Substitutions in a minibinder against Finegoldia magna GMP synthase

The target was the ATP-PPase domain of the glutamine-hydrolyzing GMP synthase from Finegoldia magna.

Target sequence: WTMENFLEEQIQKIRKTVGDKKVLLALSGGVDSSVCAALLSRAIGKNLTCVFVDHGLMRKNEGDEVEAAFKNDELNFVRVNAKDRFLNKLKGVSDPEQKRKIIGEEFIRVFEDEAKKIGSVDFLAQGTIYPDVIESGQGDASVIKSHHNVGGLPDVVDFKDLIEPLRDLFKDEVRRLGLELEMPEYLVYR

Starting binder sequence: GEEEYEKIMAEFVPLAKELLAFVKERAKENGKSPVLELVMGTQAVKFFATVMFGSEDDVDYSEVDN

Predicted structure:
């Protein structure tokens, strides 16, 4: 087993599973989602759409750094400028517990709004790695039945399948894969 | 250090579980697919980890899972 062989095997597996279909990835700016984006970009190019929610809450240049890392990749990068949404909701709030509740709920609402705009895709991907997999036997599903039993929302996105290319990797292996994919060190060791 | 990590973790776990409960309520209300609910939950928890730990990486999420 080598990282080069793993990379080639995953690219071929992704291509076989996805074909010409569309994949959506939530890009958080963390190493796992970034390596997942780089791998999927290599495999399926512009059939991948990455959504990055730029909340502005941590590092002032974080969104610029993430976007720059993927600017030249063959993928669709969607940067959601949500800085004002969070700032306006937090204005006048001093209680730390209330702040945490507000930012968590607003993050969810931003993601819902963007999922509606993107519309129907065939696959949803995430950078789940081995330590994140539940041992209880319910684990993250690689295939879940979609259903349209929707409470009257015509814009609800219906995802049929989940792709978790990194689910068998530990963090050090994810970082090694990122280097093999030629990702910038500032993202790999972030 | 390890003591600071454990202190933050003790606050993080219950807040992350509350956030996951909120995601479930949103999914029921909007008729979201099970895959979307799972991904929204994962992304929301990782977002909280970024806020509370300064990074979503190297955080042990095992106690947050259902």
């Amino acid at each position: 087993w080598t990282m080069e062989n793993f990379l080639e095997e995953q690219i071929q597996k992704i291509r076989k599973t996805v074909g010409d279909k569309k994949v959506l990835l939530a890009l958080s700016g963390g190493v796992d989602s970034s390596v997942c984006a780089a791998l999927l970009s290599r495999a399926i190019g512009k059939n991948l759409t990455c959504v990055f929610v730029d909340h502005g809450l941590m590092r002032k240049n974080e969104g610029d750094e993430v976007e720059a890392a993927f600017k030249n990749d063959e993928l669709n990068f969607v940067r959601v400028n949500a800085k004002d949404r969070f700032l306006n909701k937090l204005k006048g709030v001093s209680d730390p517990e209330q702040k945490r509740k507000i930012i968590g709920e607003e993050f969810i609402r931003v993601f819902e709004d963007e999922a509606k705009k993107i519309g129907s895709v065939d696959f949803l991907a995430q950078g789940t790695i081995y330590p994140d997999v539940i041992e209880s036997g319910q684990g993250d599903a690689s295939v879940i039945k979609s259903h349209h039993n929707v409470g009257g929302l015509p814009d609800v996105v219906d995802f049929k399948d989940l792709i978790e290319p990194l689910r068998d990797l530990f963090k050090d292996e994810v970082r090694r894969l990122g280097l093999e994919l030629e990702m910038p060190e500032y993202l790999v060791y972030r | 250090g390890e003591e600071e990590y454990e202190k933050i973790m003790a606050e993080f776990v219950p807040l992350a579980k509350e956030l996951l409960a909120f995601v479930k309520e949103r999914a029921k209300e909007n008729g979201k697919s099970p895959v979307l609910e799972l991904v929204m939950g994962t992304q929301a928890v990782k977002f909280f980890a970024t806020v509370m730990f300064g990074s979503e990486d190297d955080v042990d999420y095992s106690e947050v899972d259902n």

All structures and effects described here were computed, and none was measured by experiment.

1. The first variant combined Arg26→His, Leu38→His, Thr50→Ile and Asp65→Ala in the binder. Arg26, in helix 1, had formed a salt bridge with target Glu112 near target Arg109. Leu38 and Thr50, in helix 2, had only grazed the target, and loop residue Asp65 had rested on target Ile134. The predicted effect on binding was neutral, so the starting design was kept. His26 hydrogen-bonded to target Glu112, His38 did so to target Gln126 and Glu135, and Ile50 met target His55. Losing the salt bridge and some packing on target Gly104 may have offset these gains.

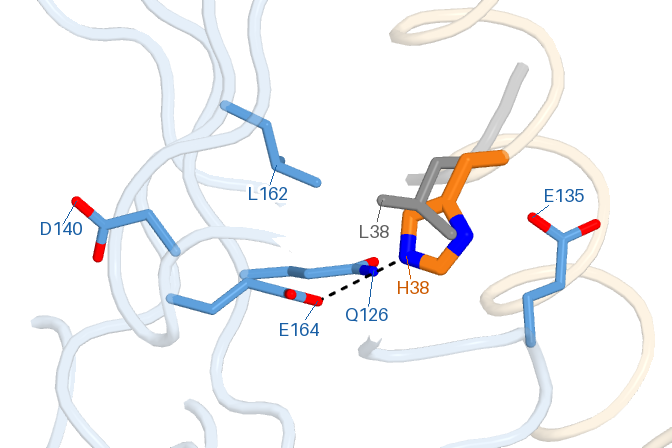
Leu38→His near target Gln126, Glu135 and Leu162, with the old side chain in gray, the new one in orange and target residues in blue. Dashes in these pictures mark polar contacts in a single prediction; the text goes by what most predictions agree on, which may be fewer bonds.

2. Ala44→Val enlarged a side chain in binder helix 2 that had touched target Ile108. Predicted affinity was similar to that of the starting design, which stayed in place. Val44 reached target Gly104 and Phe107 as well, but the binder shifted, and its Glu56 and Asp57 left target Gly30 and Val31. The fuller local packing seemed to come at a cost elsewhere.

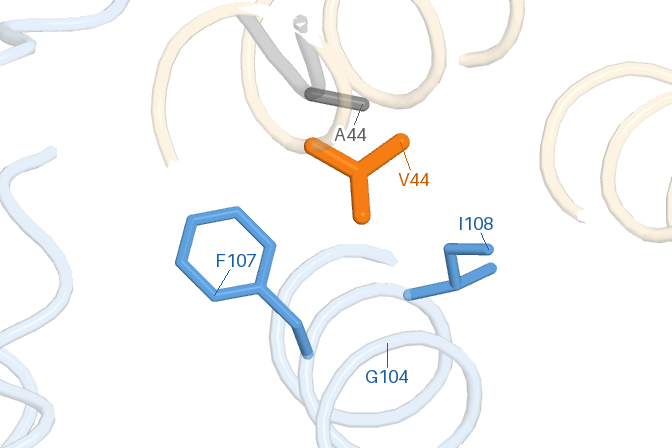
Ala44→Val beside target Gly104, Phe107 and Ile108.

3. Phe48→Ile replaced an aromatic ring in binder helix 2 that had lain against target Arg100 and Gly104. The computed verdict was a greatly improved binder, and this became the best design so far. Ile48 contacted target Ile103 and Gly104, and in the adjusted pose binder Leu15 and Leu19 reached target Lys101 and Glu105. Glycine lets a neighboring helix approach closely, so a smaller hydrophobic side chain here may have allowed both binder helices to settle better.

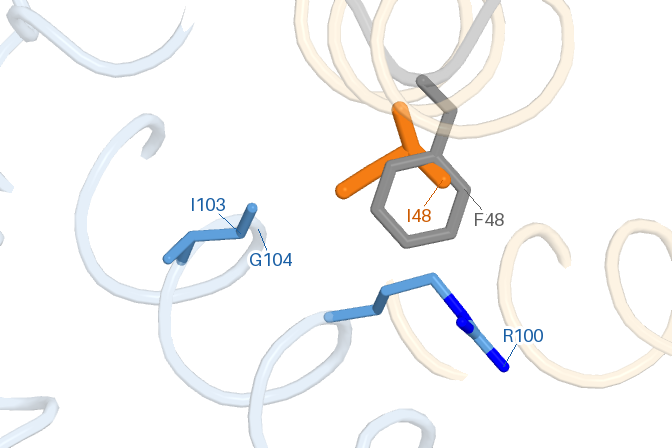
Phe48→Ile beside target Arg100, Ile103 and Gly104.

4. Phe47→Leu altered the adjacent binder residue, whose ring had sat among target His55, Leu57, Phe86, Ile103, Gly104 and Phe107. Per the model, the substitution probably did not alter affinity, and it was not adopted. Leu47 retained target His55, Ile103 and Phe107 but no longer reached the others. A smaller nonpolar side chain apparently sufficed in this largely hydrophobic pocket.

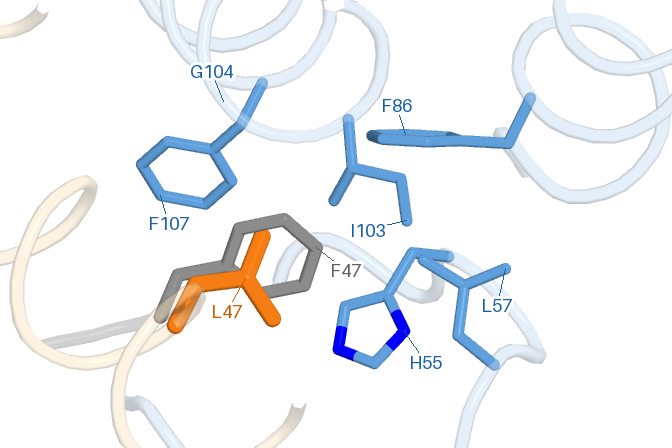
Phe47→Leu among target His55, Leu57, Phe86, Ile103 and Phe107.

5. Phe22→Lys placed a charge in binder helix 1, where the ring had covered target Glu105 and Ile108. As a result, predicted affinity decreased sharply, and Phe22 was retained. Lys22 formed a salt bridge with target Glu105 but gave up Ile108, while binder Leu19 lost its packing on target Glu105. An exposed ion pair competes with water, and it was probably poor compensation for nonpolar contact with the target helix.

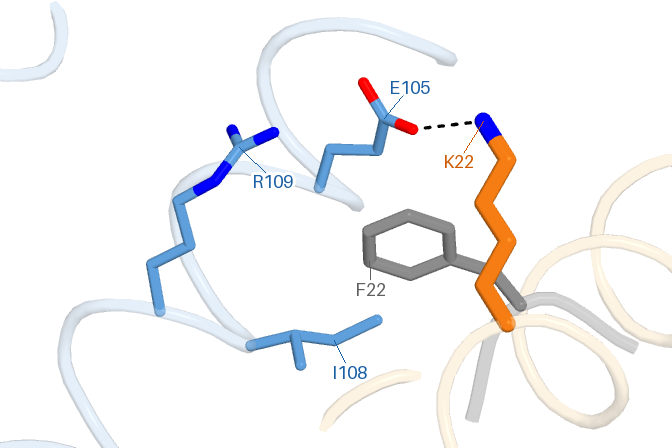
Phe22→Lys beside target Glu105, Ile108 and Arg109.

6. Pro34→Ala changed a residue at the start of binder helix 2 that had leaned on target Leu153. The modelled effect was strongly unfavorable for binding, so the proline stayed. Ala34 made no consistent target contact, and as the binder moved, its Leu19 parted from target Ile108. Proline restricts the backbone and often suits the first turn of a helix, so it may have helped position the helix as well as supplying a contact.

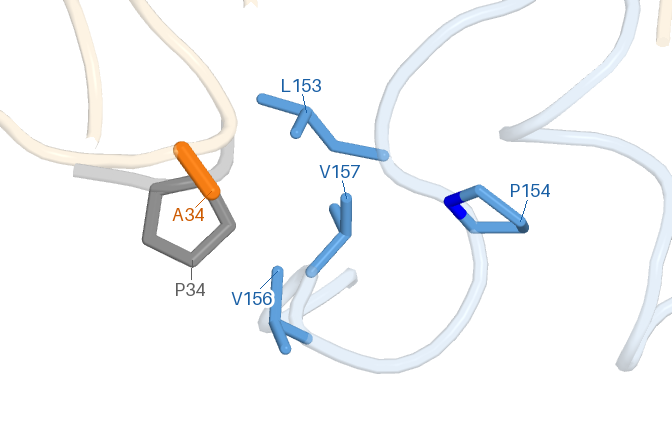
Pro34→Ala near target Leu153, Pro154, Val156 and Val157.

7. Ile48→Glu put a carboxylate where the binder's isoleucine had touched target Ile103 and Gly104. Predicted affinity was far lower than for the best design so far, and Ile48 was kept. The variant could not be placed reliably on the target, so its contacts were unknown. A likely explanation was the cost of stripping water from a charge and burying it against a nonpolar surface.

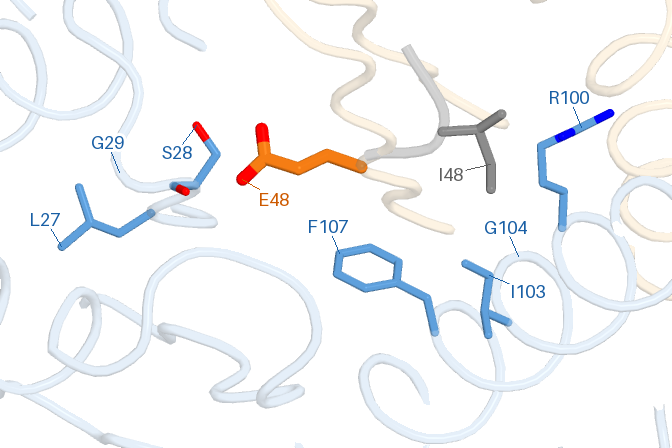
Ile48→Glu, with the variant laid onto the earlier design's pose, near target Arg100, Ile103, Gly104 and Phe107.

8. Asp65→Gln removed a charge from the binder's C-terminal loop, at a residue with no persistent target contact in the best design so far. The predicted verdict was an equivalent binder, and the substitution was set aside. Gln65 only brushed target Asp132, suggesting that neither side chain contributed much there.

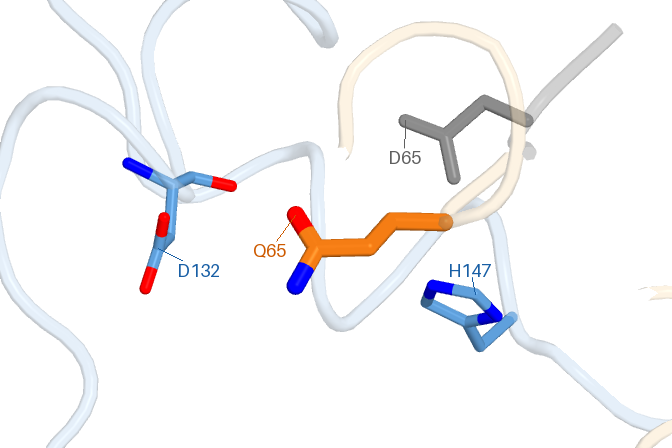
Asp65→Gln, with the old binder laid onto the new pose, near target Asp132 and His147.

9. This variant combined Leu38→Lys, Ala44→Val, Phe47→Leu and Asp58→Tyr. Binder Leu38 had skimmed target Gln126 and Leu162, Ala44 had touched target Ile108, Phe47 had filled the pocket by target His55, and loop residue Asp58 had lacked a stable partner. Per the model, the combination probably boosted affinity, and all four substitutions were carried forward. Lys38 lay against target Ile144 and Leu162, Tyr58 met target Lys171, and Val44 and Leu47 made the same contacts as they had singly. Binder Glu18 also gained a salt bridge with target Lys101. Because Val44 and Leu47 had each been neutral alone, the gain could have come from the other substitutions or from their joint action, and none could be credited individually.

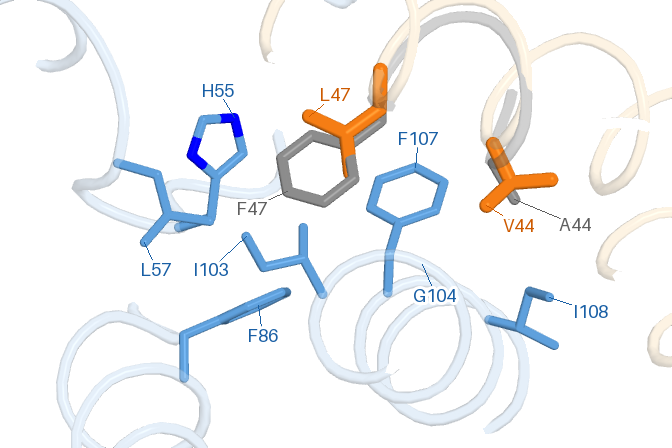
Phe47→Leu and Ala44→Val among target His55, Ile103, Gly104, Phe107 and Ile108.

10. Val35→Gln, Val39→Leu, Asp57→Glu and Glu63→Leu were made together. In binder helix 2, Val35 had contacted target Leu124, Asp161 and Leu162, and Val39 had contacted target Phe111, Leu124 and Gln126. In the binder's loop, Asp57 had paired with target Lys171 and Arg175, while Glu63 had no regular partner. With these changes, predicted affinity decreased, and none was kept. Gln35 touched target Leu124 and Phe159, Leu39 additionally reached target Ala26, Glu57 paired only with Arg175, and Leu63 stayed free. Binder Lys46 also lost its salt bridge to target Asp132. The larger side chains may have displaced helix 2, although the variant did not isolate a cause.

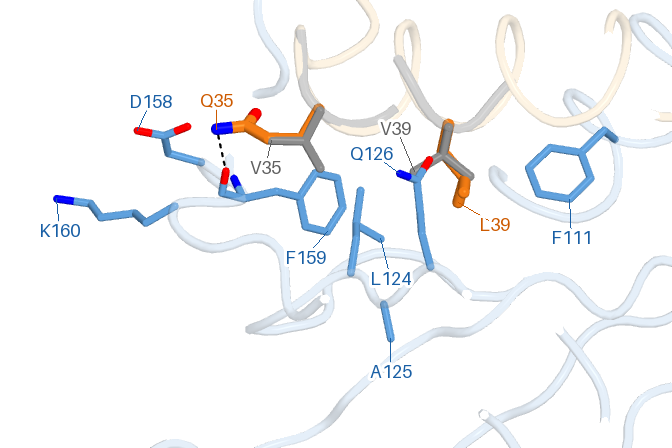
Val35→Gln and Val39→Leu near target Phe111, Leu124, Gln126 and Phe159.

11. Val35→Ala shortened the binder side chain that had sat against target Leu124, Asp161 and Leu162. The computed effect was neutral for binding, and Val35 remained. Ala35 kept only Asp161, but binder Pro34 and Lys38 reached target Phe159, and Lys38 formed a salt bridge with target Glu164. These neighbors may have made up for the lost packing.

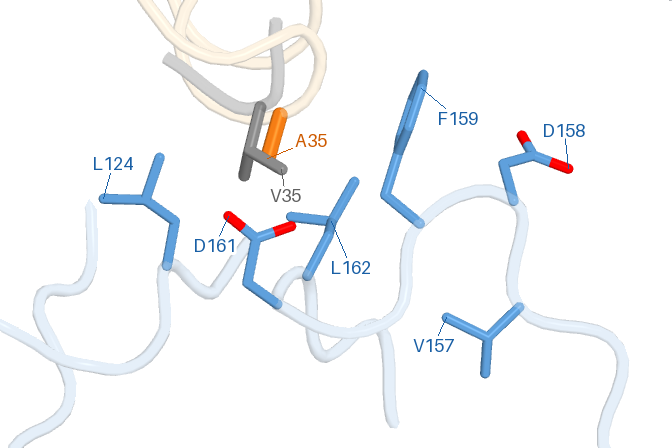
Val35→Ala near target Leu124, Phe159, Asp161 and Leu162.

12. Val45→Phe introduced a ring at a position in binder helix 2 that had made no lasting target contact. Against the best design so far, modelled affinity was much lower, and the valine was kept. Phe45 reached target His148, but the pose changed, breaking the salt bridge from binder Lys46 to target Asp132 and separating binder Val35 from target Leu162. Making room for the ring probably disturbed more useful interactions than it added.

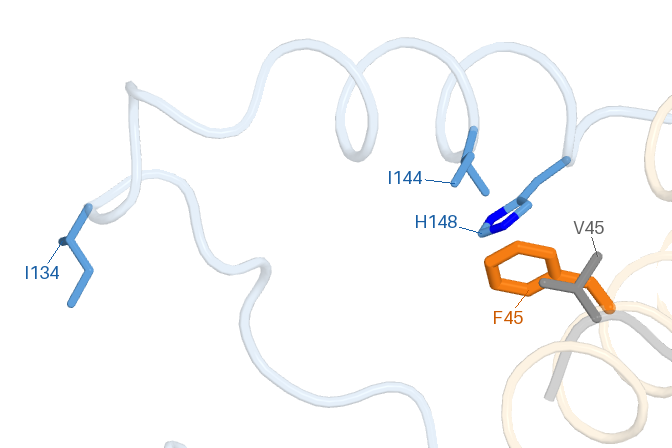
Val45→Phe near target Ile134, Ile144 and His148.

13. Lys32→Phe changed the loop between the binder's helices, where the lysine had held no steady contact with the target. The predicted verdict was an improved binder, which became the best design so far. Phe32 lay across target Glu112, Ala115 and Lys116, while binder Leu19 and Arg26 gained packing on target Ile108. The ring probably used the nonpolar surface offered by the alanine and the carbon stems of its charged neighbors, extending the interface along the target helix.

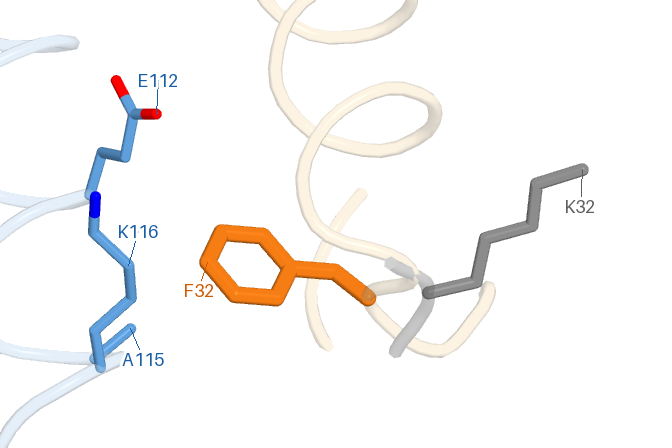
Lys32→Phe, with the old binder laid onto the new pose, beside target Glu112, Ala115 and Lys116.

14. Val35→Ala was tried in the binder that now carried Phe32, where the valine had touched target Leu124, Phe159, Asp161 and Leu162. According to the model, affinity probably did not change, and Val35 stayed. Ala35 retained Phe159 and Asp161, while binder Val39 reached target Phe111 and binder Thr42 hydrogen-bonded to target Gln126. The same outcome in two backgrounds suggested that valine's extra bulk was dispensable.

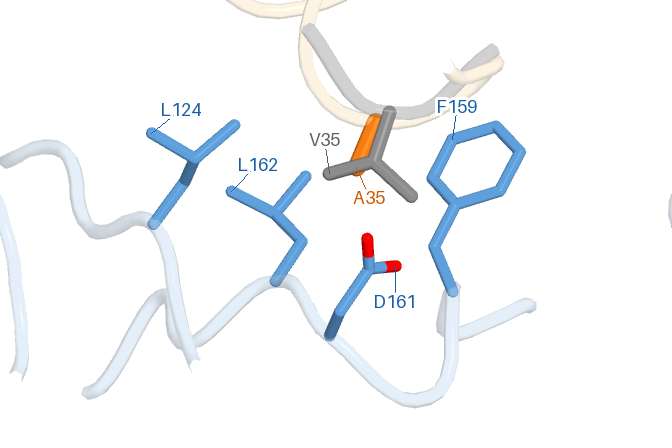
Val35→Ala beside target Leu124, Phe159, Asp161 and Leu162.

15. Phe22→Ile exchanged the binder ring that had rested on target Glu105 and Ile108 for a branched side chain. Predicted affinity held, and Phe22 was kept. Ile22 preserved contact with both target residues. Set beside the large predicted loss with lysine, this implied that the position needed hydrophobic contact with target Ile108 more than an aromatic ring.

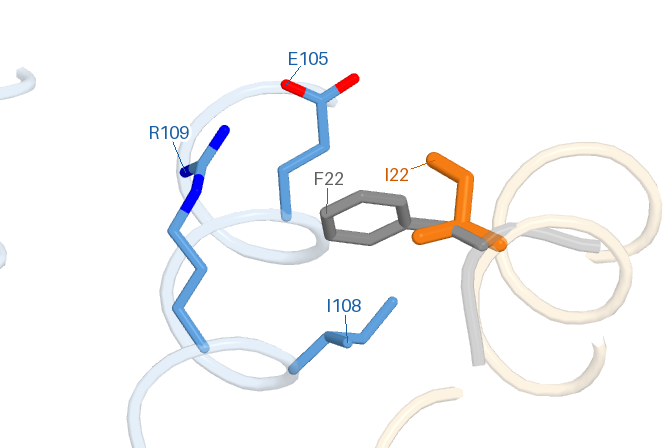
Phe22→Ile beside target Glu105, Ile108 and Arg109.

The best design overall carried Lys32→Phe, Leu38→Lys, Ala44→Val, Phe47→Leu, Phe48→Ile and Asp58→Tyr. It was predicted to bind far better than the starting design, and its interface was modelled with confidence.

Final binder sequence: GEEEYEKIMAEFVPLAKELLAFVKERAKENGFSPVLEKVMGTQVVKLIATVMFGSEDYVDYSEVDN

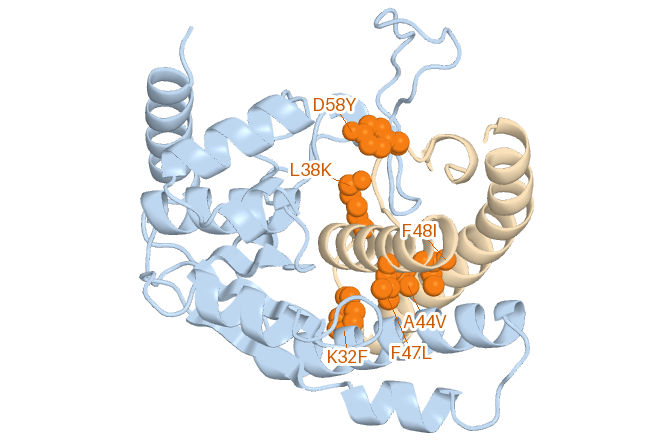
The whole final complex, with the target in pale blue, the binder in pale orange and the side chains that differ from the start as orange spheres.

The predictions favored a binder that laid nonpolar side chains along the target helix running from Arg100 to Lys116. Binder Leu19, Phe22, Val23, Met40, Val44, Leu47 and Ile48 formed this core, around target Ile103, Gly104, Phe107, Ile108 and Phe111. The clearest preferences in the binder were a compact hydrophobic residue at 48, phenylalanine over lysine at 32, proline at 34, and a nonpolar residue, aromatic or branched, at 22. Position 47 accepted phenylalanine or leucine, and positions 35 and 44 accepted alanine or valine.

Around that core, binder Glu11, Glu18, Arg26, Lys46 and Asp57 formed modelled salt bridges with target Arg100, Lys101, Glu112, Asp132 and Lys171, respectively, though none was tested alone. The predictions argued against charge in the core, as with lysine at 22 or glutamate at 48, against a bulky ring at 45, and against the combination that enlarged 35 and 39 while altering 57 and 63. A new contact was no guarantee of higher predicted affinity, and had to be weighed against what the rest of the interface gave up.